# Antibody substitutions against a Pseudomonas VRR-NUC domain-containing protein

Target sequence: MGVNFIPSEHDEQCALIQWFDLQYPALKERLAAVPNAGKMPAHVGRKMNLEGRRKGYPDLQLLIPHNGYHGLIVEMKRVKGGKIEPEQLEWLEWFAAMGYRAVVCKGFEAAKLVIVEYLDGFSFNKNHKV

Starting antibody Fv, numbered sequentially along each chain: VH: EVKLLESGPGLVQPSQTLSLTCTVSGFSLTKDGVSWVRQPPGKGLEWIAAIWYSGRTEYNSALKSRLSINRDTSKSQVFLKMNSLQTEDTAIYFCTRIGQLTIFDYWGPGTMVTVSS VL: DIQMTQSPPSLSASLGDKVTITCQASQDIDFWLAWYQQKPGKAPRQLIRYVEHRSLGTPSRFSGSGSGRDFSFSISNVASEDIASYYCLQYDEGFTFGAGTKLEIK

Predicted complex (target, then binder):
């Protein structure tokens, strides 16, 4: 692959996960992915669907309540050439209606800004009394 | 139910400062943003400024030097100021909600601002 | 800044016609495009978001398509209540409305 191609959705998501863990070490691993796609043998894909894999389910979740939201739900897209499928939008609308902050982000930089914005004013000590 | 309502002076003179207020109900300014959009008589829609749920602001670059958008979240109010008014600033001024997935999904009825000597 | 070129500026249609309005962005805006309807004396109403996804309450005769820089909005089976001005909106970087298209019924 040449150095001139647009990073994949996978590359952008990997960069975001690495950045998050370094930026918020007290919250390391709390930005979590939900595996929904990728190459796999047909029997593995069927098993995952039977176990509750859902078409269009959002890529990332940060289940930390803040500013009146139950958590942050992120659908990752490439910087260019992305498309929003009907199932993806339906899931995002469901989460928004259920009291989550639900967003679509194209690329690492957009997602980083959304997370920084979401966590503004968050104090780890106040949320860890239990 | 979500509601937005604009208020302002109606008639102002050139070179003065316009001050508009958008009062919202049915949602919190800490959860959803607000934007201002204007429409000169017989013309199209023009975006002016936005304040996001986080307090971050954005401005139409052509107008930015004359604009200020602020809010008071405890009063459910968003404020627009525009300096150095000219007659071409005559328009209906709308405020509208910036929802999570739906941009400009609820609109106020608009308030007419006439800039005239 | 992203500019939006909307055409035509006006059109006349008969009841039952299909009409198409286009918007072209000055740069690739991917899928960050919406369509609004504004009836005379009223605030705008969003009909379509994310290029092709109808907002709640939007009749199925309204549709959108396109990608990148080139987008279309169509009304099939035009009805008398469709007399309005229609605007595209890009929301990739900032917000830019197209100049609008006034639809009249002959």
């Amino acid at each position: 692959m040449g150095v001139n191609f647009i990073p994949s959705e996978h590359d952008e998501q990997c960069a975001l996960i690495q950045w998050f863990d370094l930026q918020y070490p007290a919250l390391k691993e709390r930005l979590a992915a939900v595996p929904n796609a990728g190459k796999m043998p047909a029997h593995v894909g069927r098993k995952m669907n039977l176990e509750g894999r859902r078409k269009g389910y959002p890529d990332l979740q940060l289940l930390i309540p803040h500013n009146g939201y139950h958590g942050l739900i992120v659908e990752m897209k490439r910087v260019k050439g992305g498309k929003i499928e009907p199932e993806q939008l339906e899931w995002l609308e469901w989460f928004a209606a259920m009291g989550y902050r639900a967003v679509v982000c194209k690329g690492f930089e957009a997602a980083k800004l959304v997370i920084v914005e979401y966590l503004d004013g968050f104090s780890f000590n106040k949320n860890h009394k239990v | 139910e979500v509601k937005l309502l604009e208020s302002g002076p109606g008639l102002v003179q050139p070179s003065q400062t316009l001050s508009l207020t958008c009062t919202v109900s049915g949602f919190s300014l800490t959860k959803d943003g607000v934007s201002w959009v204007r429409q000169p008589p017989g013309k199209g829609l023009e975006w002016i400024a936005a304040i996001w749920y986080s307090g971050r602001t954005e401005y139409n670059s052509a107008l930015k030097s004359r604009l200020s958008i602020n809010r008071d979240t405890s009063k459910s109010q968003v404020f627009l100021k525009m300096n150095s008014l000219q007659t071409e600033d005559t328009a209906i001024y709308f405020c509208t909600r910036i929802g999570q997935l739906t941009i400009f999904d609820y609109w106020g009825p608009g308030t007419m601002v006439t800039v005239s000597s | 800044d992203i500019q939006m070129t909307q055409s035509p500026p006006s059109l006349s249609a008969s009841l039952g016609d299909k009409v198409t309005i286009t918007c072209q962005a000055s740069q690739d805006i991917d899928f960050w495009l919406a369509w609004y309807q504004q009836k005379p004396g009223k605030a705008p109403r969003q009909l379509i978001r994310y290029v092709e996804h109808r907002s709640l309450g939007t009749p199925s005769r309204f549709s959108g398509s396109g990608s990148g820089r080139d987008f279309s909005f169509s009304i099939s089976n035009v009805a008398s209540e469709d007399i309005a001005s229609y605007y595209c909106l890009q929301y990739d970087e900032g917000f830019t409305f197209g100049a609008g298209t006034k639809l009249e019924i002959k």

All structures and effects on binding here are computed, not measured.

## Step 1: heavy-chain Asp32→Tyr/Leu101→Phe / light-chain Phe31→Pro

How do two new aromatics and a proline affect binding?

Prediction: They are harmless, but the starting design remains the current lead. In CDR-H3, Phe101 keeps leucine's packing against target Leu92 and Glu93 and adds Leu89. In CDR-L1, Pro31 retains only Ile84 from phenylalanine's broad target patch (Lys77, Gly82, Lys83, Ile84, Val104). Heavy-chain Tyr32, like aspartate, only grazes the target. Gains and losses may cancel.

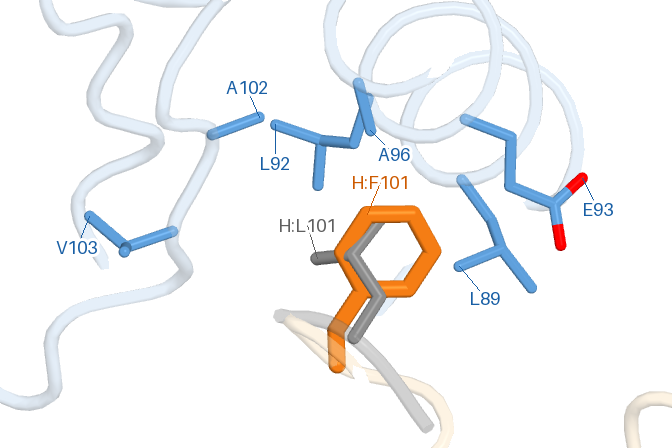
Heavy-chain Leu101→Phe near target Leu89, Leu92 and Glu93, with the old side chain gray, the new orange and the target blue. In every panel, a dashed line is a polar contact in that particular model; only those that persist from model to model count as bonds in the text.

## Step 2: heavy-chain Arg56→His/Leu101→His

What does histidine do in CDR-H2 and CDR-H3?

Prediction: Binding is much worse, with no reliable pose. Shorter and mostly uncharged, histidine probably cannot replace Arg56's salt bridge to target Glu117, and it brings polarity beside the target's helical Leu92.

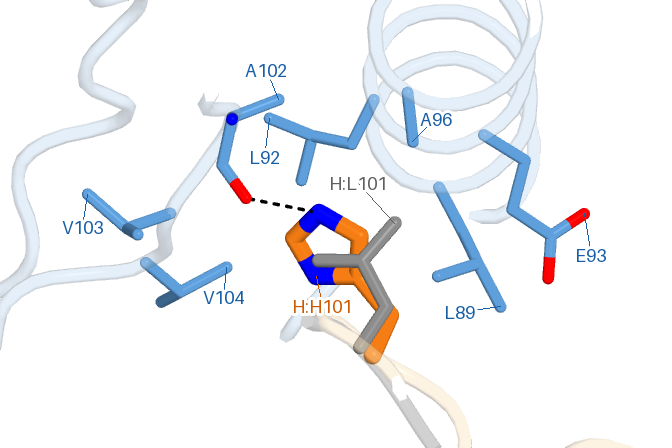
Heavy-chain Leu101→His near target Leu92 and Glu93.

## Step 3: heavy-chain Ser54→Thr/Leu101→Pro / light-chain Phe31→Tyr

What follows from two conservative substitutions and a proline?

Prediction: The complex is greatly destabilized, and its arrangement is uncertain. Ser54 hydrogen-bonded to target Glu117, which threonine could in principle still do. Proline may distort CDR-H3, and Tyr31's hydroxyl may fit poorly near target Ile84 and Val104.

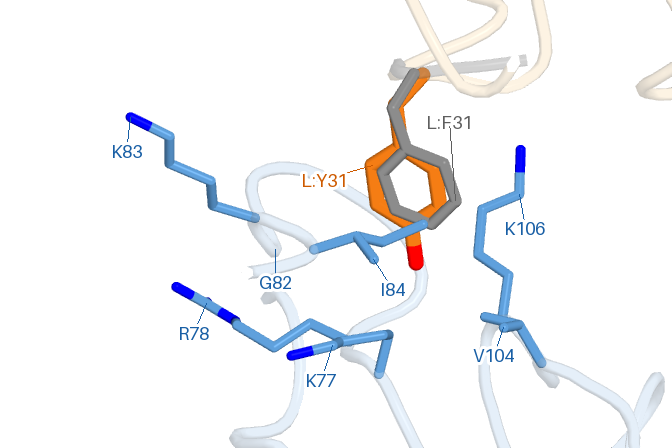
Light-chain Phe31→Tyr near target Lys77, Ile84 and Val104.

## Step 4: heavy-chain Tyr53→Pro/Ser54→Ala/Gln100→Gly

How do smaller residues fare in these loops?

Prediction: Affinity decreases sharply, leaving no dependable model. Gone are Tyr53's ring against target Arg101 and Glu117, Ser54's hydroxyl, and the Gln100 amide that hydrogen-bonded to the backbone of target Tyr100 and Ala102. Any of these losses could matter.

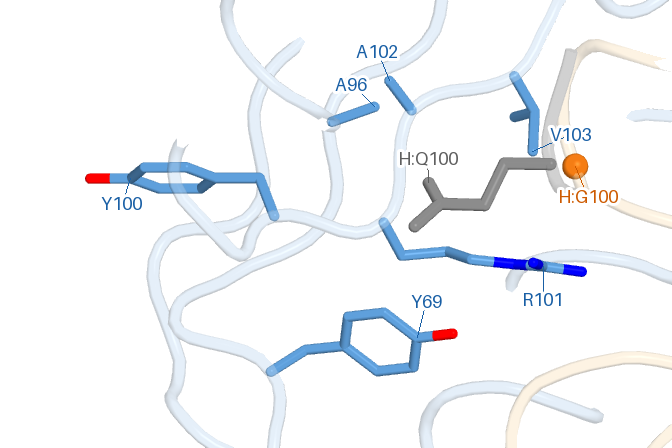
Heavy-chain Gln100→Gly near target Tyr100, Arg101 and Ala102.

## Step 5: heavy-chain Tyr53→Arg / light-chain Trp32→Tyr

What happens when these two aromatics are replaced?

Prediction: Binding is impaired, and the antibody's placement is unclear. Arg53 could pair with target Glu117 but might repel target Arg101. Tyrosine offers less surface than Trp32, which lay against target Val104 and Lys106.

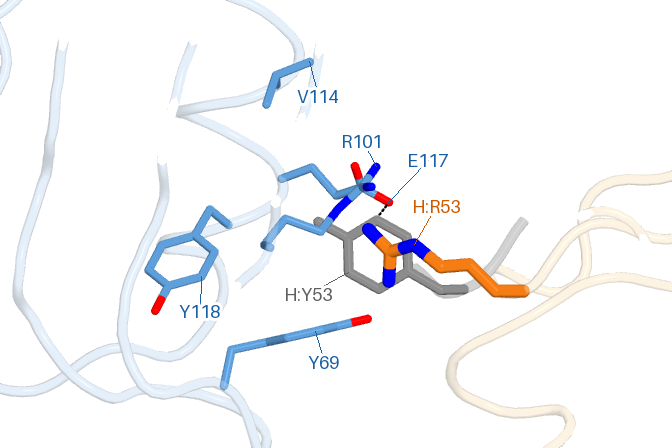
Heavy-chain Tyr53→Arg near target Arg101 and Glu117.

## Step 6: heavy-chain Leu101→Ile / light-chain Tyr50→Lys

What do a leucine isomer and a CDR-L2 lysine bring?

Prediction: The pair is very harmful and yields no trustworthy pose. Tyr50 covered target Ile84 and Leu89, a hydrophobic surface that probably suits lysine poorly. Isoleucine's different branching may also disturb packing against target Leu92.

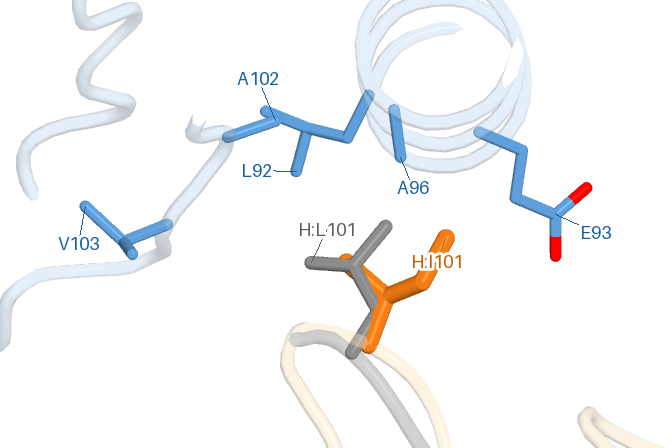
Heavy-chain Leu101→Ile near target Leu92 and Glu93.

## Step 7: heavy-chain Tyr53→His / light-chain Phe31→Glu

How does the complex respond to more polar side chains?

Prediction: It is strongly destabilized, with unresolved geometry. Despite nearby target lysines, Glu31 may be a poor replacement for a ring resting on target Ile84 and Val104. His53 would probably cover less of target Arg101.

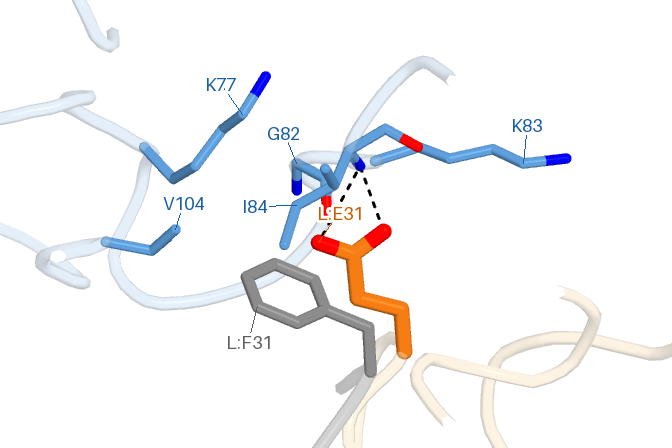
Light-chain Phe31→Glu near target Lys77, Lys83, Ile84 and Val104.

## Step 8: heavy-chain Arg56→Gly / light-chain Asp92→Ala

What is the effect of removing opposite charges?

Prediction: The antibody binds far worse and finds no convincing position. Arg56 formed a salt bridge with target Glu117, as did CDR-L3's Asp92 with target Lys106. Neither replacement can do so, suggesting that at least one bridge matters.

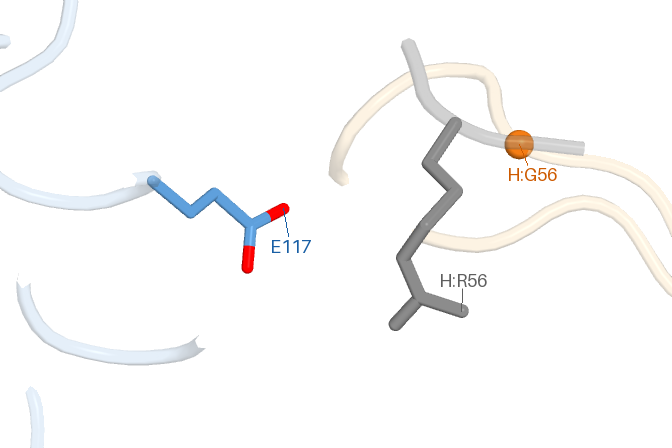
Heavy-chain Arg56→Gly near target Glu117.

## Step 9: heavy-chain Gln100→Arg / light-chain Asp28→Glu/Phe31→Leu

How do two longer side chains and a leucine perform?

Prediction: They severely impair binding, and the pose is uncertain. Arg100 may lose glutamine's backbone hydrogen bonds while repelling target Arg101. Leu31 lacks phenylalanine's flat face, whereas Glu28 preserves aspartate's charge beside target Lys80.

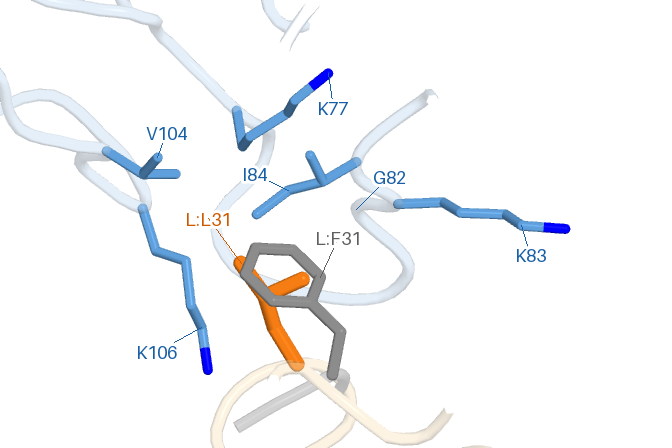
Light-chain Phe31→Leu near target Lys77, Ile84 and Val104.

## Step 10: heavy-chain Tyr53→Pro/Gly99→Ser

What happens when backbone freedom is restricted?

Prediction: Affinity decreases greatly, without a reliable model of the complex. Proline again removes the ring that met target Arg101 and Glu117. Gly99 had no lasting target contact, although serine might reshape CDR-H3.

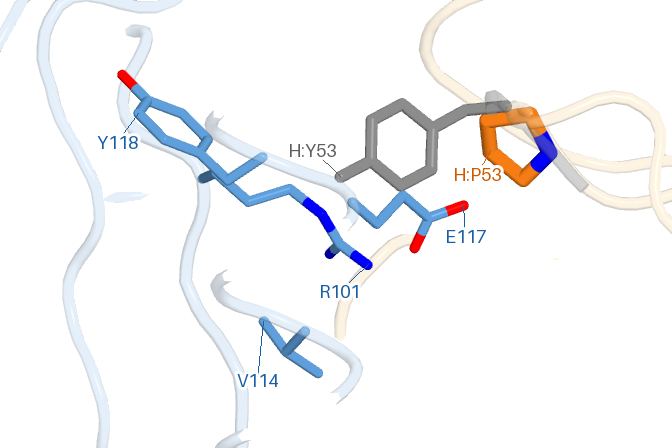
Heavy-chain Tyr53→Pro near target Arg101 and Glu117.

## Step 11: heavy-chain Trp52→Tyr / light-chain Asp30→Leu

What do a smaller aromatic and a hydrophobic CDR-L1 residue do?

Prediction: They improve binding, and this design becomes the current lead. Asp30 hydrogen-bonded to the backbone of target Gly82; Leu30 instead nestles against target Val79, Lys80, Gly81 and Lys106. Lysine's hydrocarbon stem can pack against leucine, which plausibly explains the gain. Tyr52 only brushes target Glu117, as tryptophan did, but its contribution is not isolated.

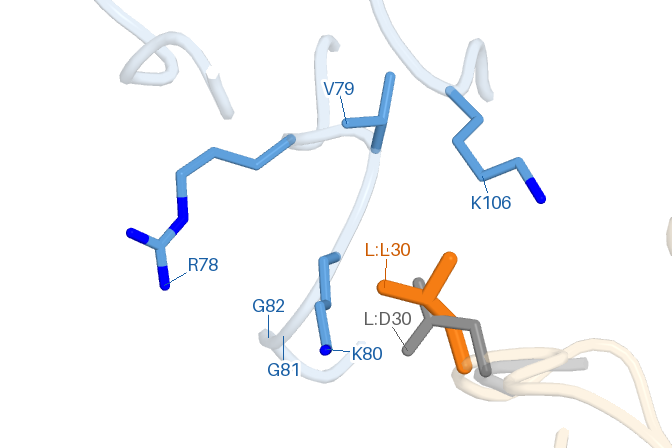
Light-chain Asp30→Leu near target Val79, Lys80, Gly81 and Lys106.

## Step 12: heavy-chain Tyr52→Trp/Leu101→Ile / light-chain Arg49→Gly

How does a reversion combine with CDR-H3 and framework substitutions?

Prediction: The combination is harmful, so the current lead stands. Ile101 keeps leucine's contacts and Trp52 remains marginal. Gly49 loses the framework's salt bridge to target Glu93, and another, from light-chain Glu52 to target Lys83, also disappears. These losses may outweigh new packing of heavy-chain Gln100 against target Ala96.

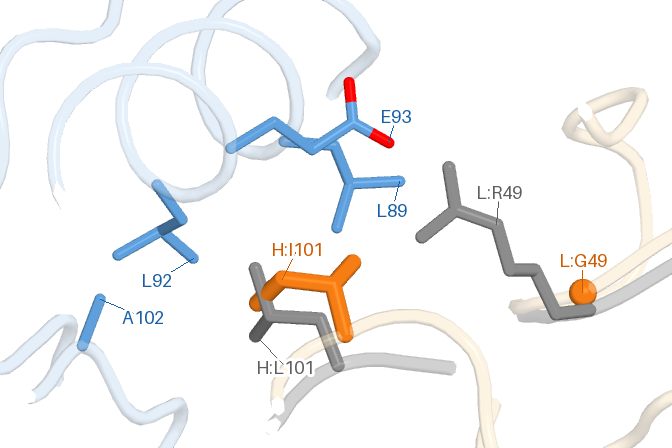
Heavy-chain Leu101→Ile / light-chain Arg49→Gly near target Leu92 and Glu93.

## Step 13: light-chain Leu30→Tyr/Phe31→Asp

What if CDR-L1 carries an aromatic followed by an acid?

Prediction: It binds worse than the current lead. Tyr30 keeps leucine's target contacts except Gly81. Asp31 packs against target Ile84 and hydrogen-bonds to its backbone, but abandons the rest of phenylalanine's patch. Proline gave up similar packing in step 1 without a net penalty, so aspartate's charge or the accompanying substitutions may explain the difference.

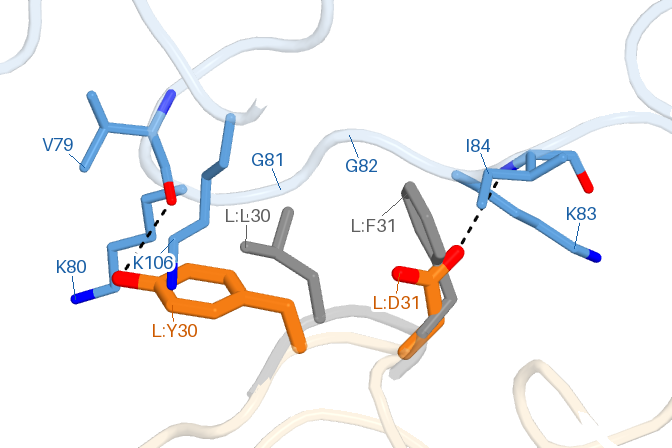
Light-chain Leu30→Tyr/Phe31→Asp near target Lys80, Ile84 and Lys106.

## Step 14: light-chain Arg49→Leu/His53→Met

How do nonpolar residues fare in and beside CDR-L2?

Prediction: They destabilize the complex and are not kept. Leu49 cannot form the salt bridge to target Glu93. Met53 still rests on target Pro86 and Leu89 but loses histidine's hydrogen bond to the Ile84 backbone. Both polar interactions may be useful.

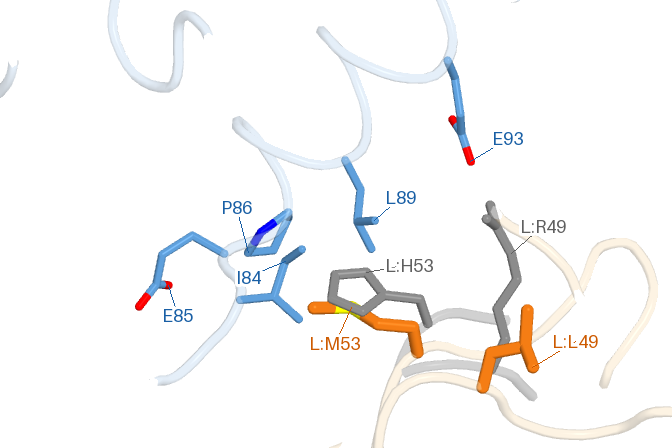
Light-chain Arg49→Leu/His53→Met near target Ile84, Pro86, Leu89 and Glu93.

## Step 15: heavy-chain Ser54→Lys/Thr57→Lys / light-chain His53→Tyr

What comes of two CDR-H2 lysines and a CDR-L2 tyrosine?

Prediction: Affinity increases, making this the current lead. Where Ser54 reached only target Glu117, Lys54 hydrogen-bonds to target His66 and the backbone of Glu117, Tyr118 and Asp120, and packs against Asn67 and Glu117. Its amine probably suits the exposed carbonyls at this helix end, though it shares credit with the other substitutions.

Light-chain Tyr53 preserves histidine's hydrogen bond and packing, while Lys57 makes no steady contact. Heavy-chain Thr30 gains a backbone hydrogen bond to target Asn67, and light-chain Glu52 loses its bridge to target Lys83.

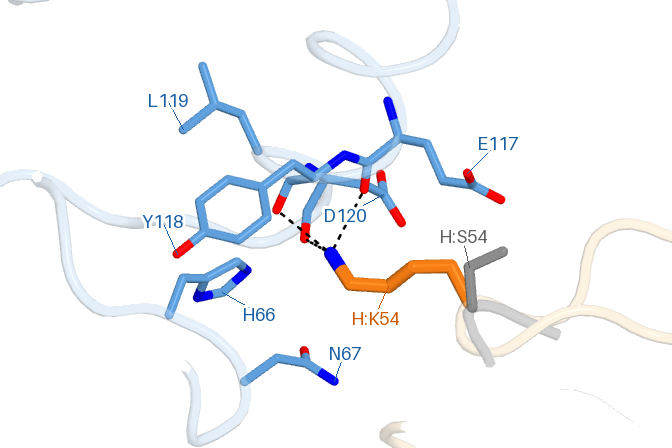
Heavy-chain Ser54→Lys near target His66, Asn67, Glu117, Tyr118 and Asp120.

## Step 16: heavy-chain Tyr53→Leu / light-chain Leu30→Asp

How does a leucine fare alongside a restored aspartate?

Prediction: Binding is far worse than the current lead's, with no credible pose. Heavy-chain Tyr53 lay against target Tyr69, Arg101 and Glu117, and Leu30 against target Lys80 and Lys106. Since the starting design accommodated Asp30, losing the ring is the likelier cause.

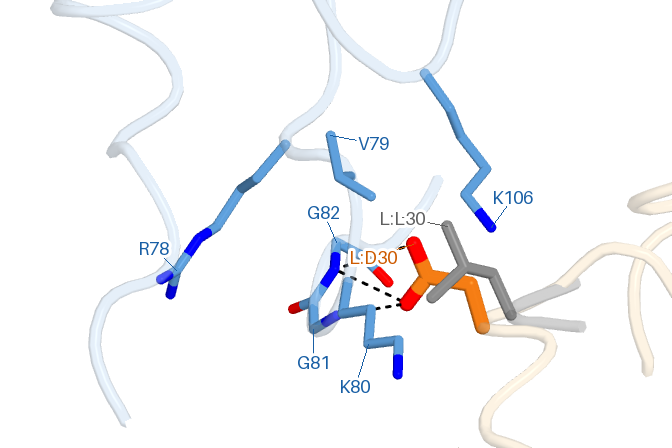
Light-chain Leu30→Asp near target Lys80 and Lys106.

## Step 17: heavy-chain Tyr53→Leu/Thr102→Ala / light-chain Arg49→Phe

What does the same leucine do with different partners?

Prediction: The set is very harmful, leaving the pose in doubt and the current lead unchanged. It removes both the ring beside target Arg101 and the charge that paired with target Glu93. Thr102 had no persistent target contact.

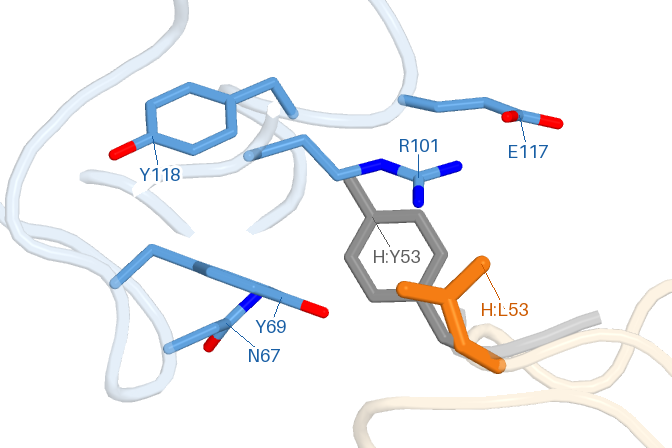
Heavy-chain Tyr53→Leu near target Tyr69, Arg101 and Glu117.

## The resulting design

The best design comes from step 15 and carries heavy-chain Trp52→Tyr/Ser54→Lys/Thr57→Lys and light-chain Asp30→Leu/His53→Tyr. It is predicted to bind far better than the start, with moderate confidence in the modelled interface.

Final sequence: VH: EVKLLESGPGLVQPSQTLSLTCTVSGFSLTKDGVSWVRQPPGKGLEWIAAIYYKGRKEYNSALKSRLSINRDTSKSQVFLKMNSLQTEDTAIYFCTRIGQLTIFDYWGPGTMVTVSS VL: DIQMTQSPPSLSASLGDKVTITCQASQDILFWLAWYQQKPGKAPRQLIRYVEYRSLGTPSRFSGSGSGRDFSFSISNVASEDIASYYCLQYDEGFTFGAGTKLEIK

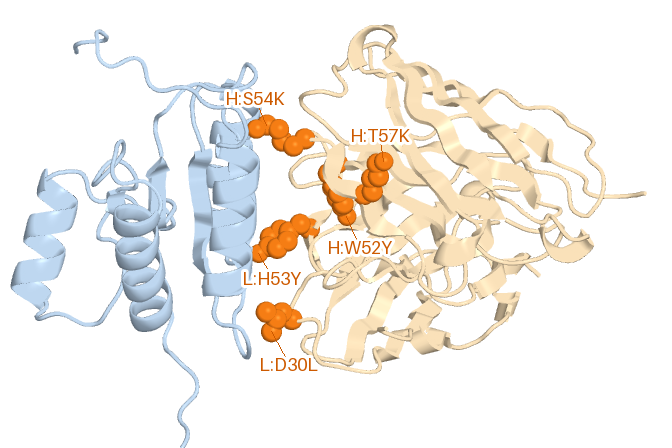
The final complex, with the target pale blue, the antibody pale orange and substituted side chains as orange spheres.

## What this target wants

Because substitutions always came in groups, individual preferences are inferences.

On the heavy chain, the predictions favor Tyr53 against target Arg101, a long amine at 54 for the helix end around Glu117, and Arg56 to pair with that glutamate. Gln100 supplies hydrogen bonds to the target backbone, and position 101 suits leucine or perhaps phenylalanine beside target Leu92. Lys31, never varied, holds target Gly68 and Tyr69.

On the light chain, they favor leucine at 30 against target Lys80 and Lys106, and aromatics at 31, 32 and 50 over the surface containing target Ile84, Leu89 and Val104. Position 53 suits a ring that can hydrogen-bond to the target's Ile84 backbone. Arg49 and Asp92 complement target Glu93 and Lys106, respectively.

The predictions argue against replacing heavy-chain Tyr53, removing the charges at heavy-chain 56 or light-chain 49 and 92, and introducing charge at light-chain 31 or 50.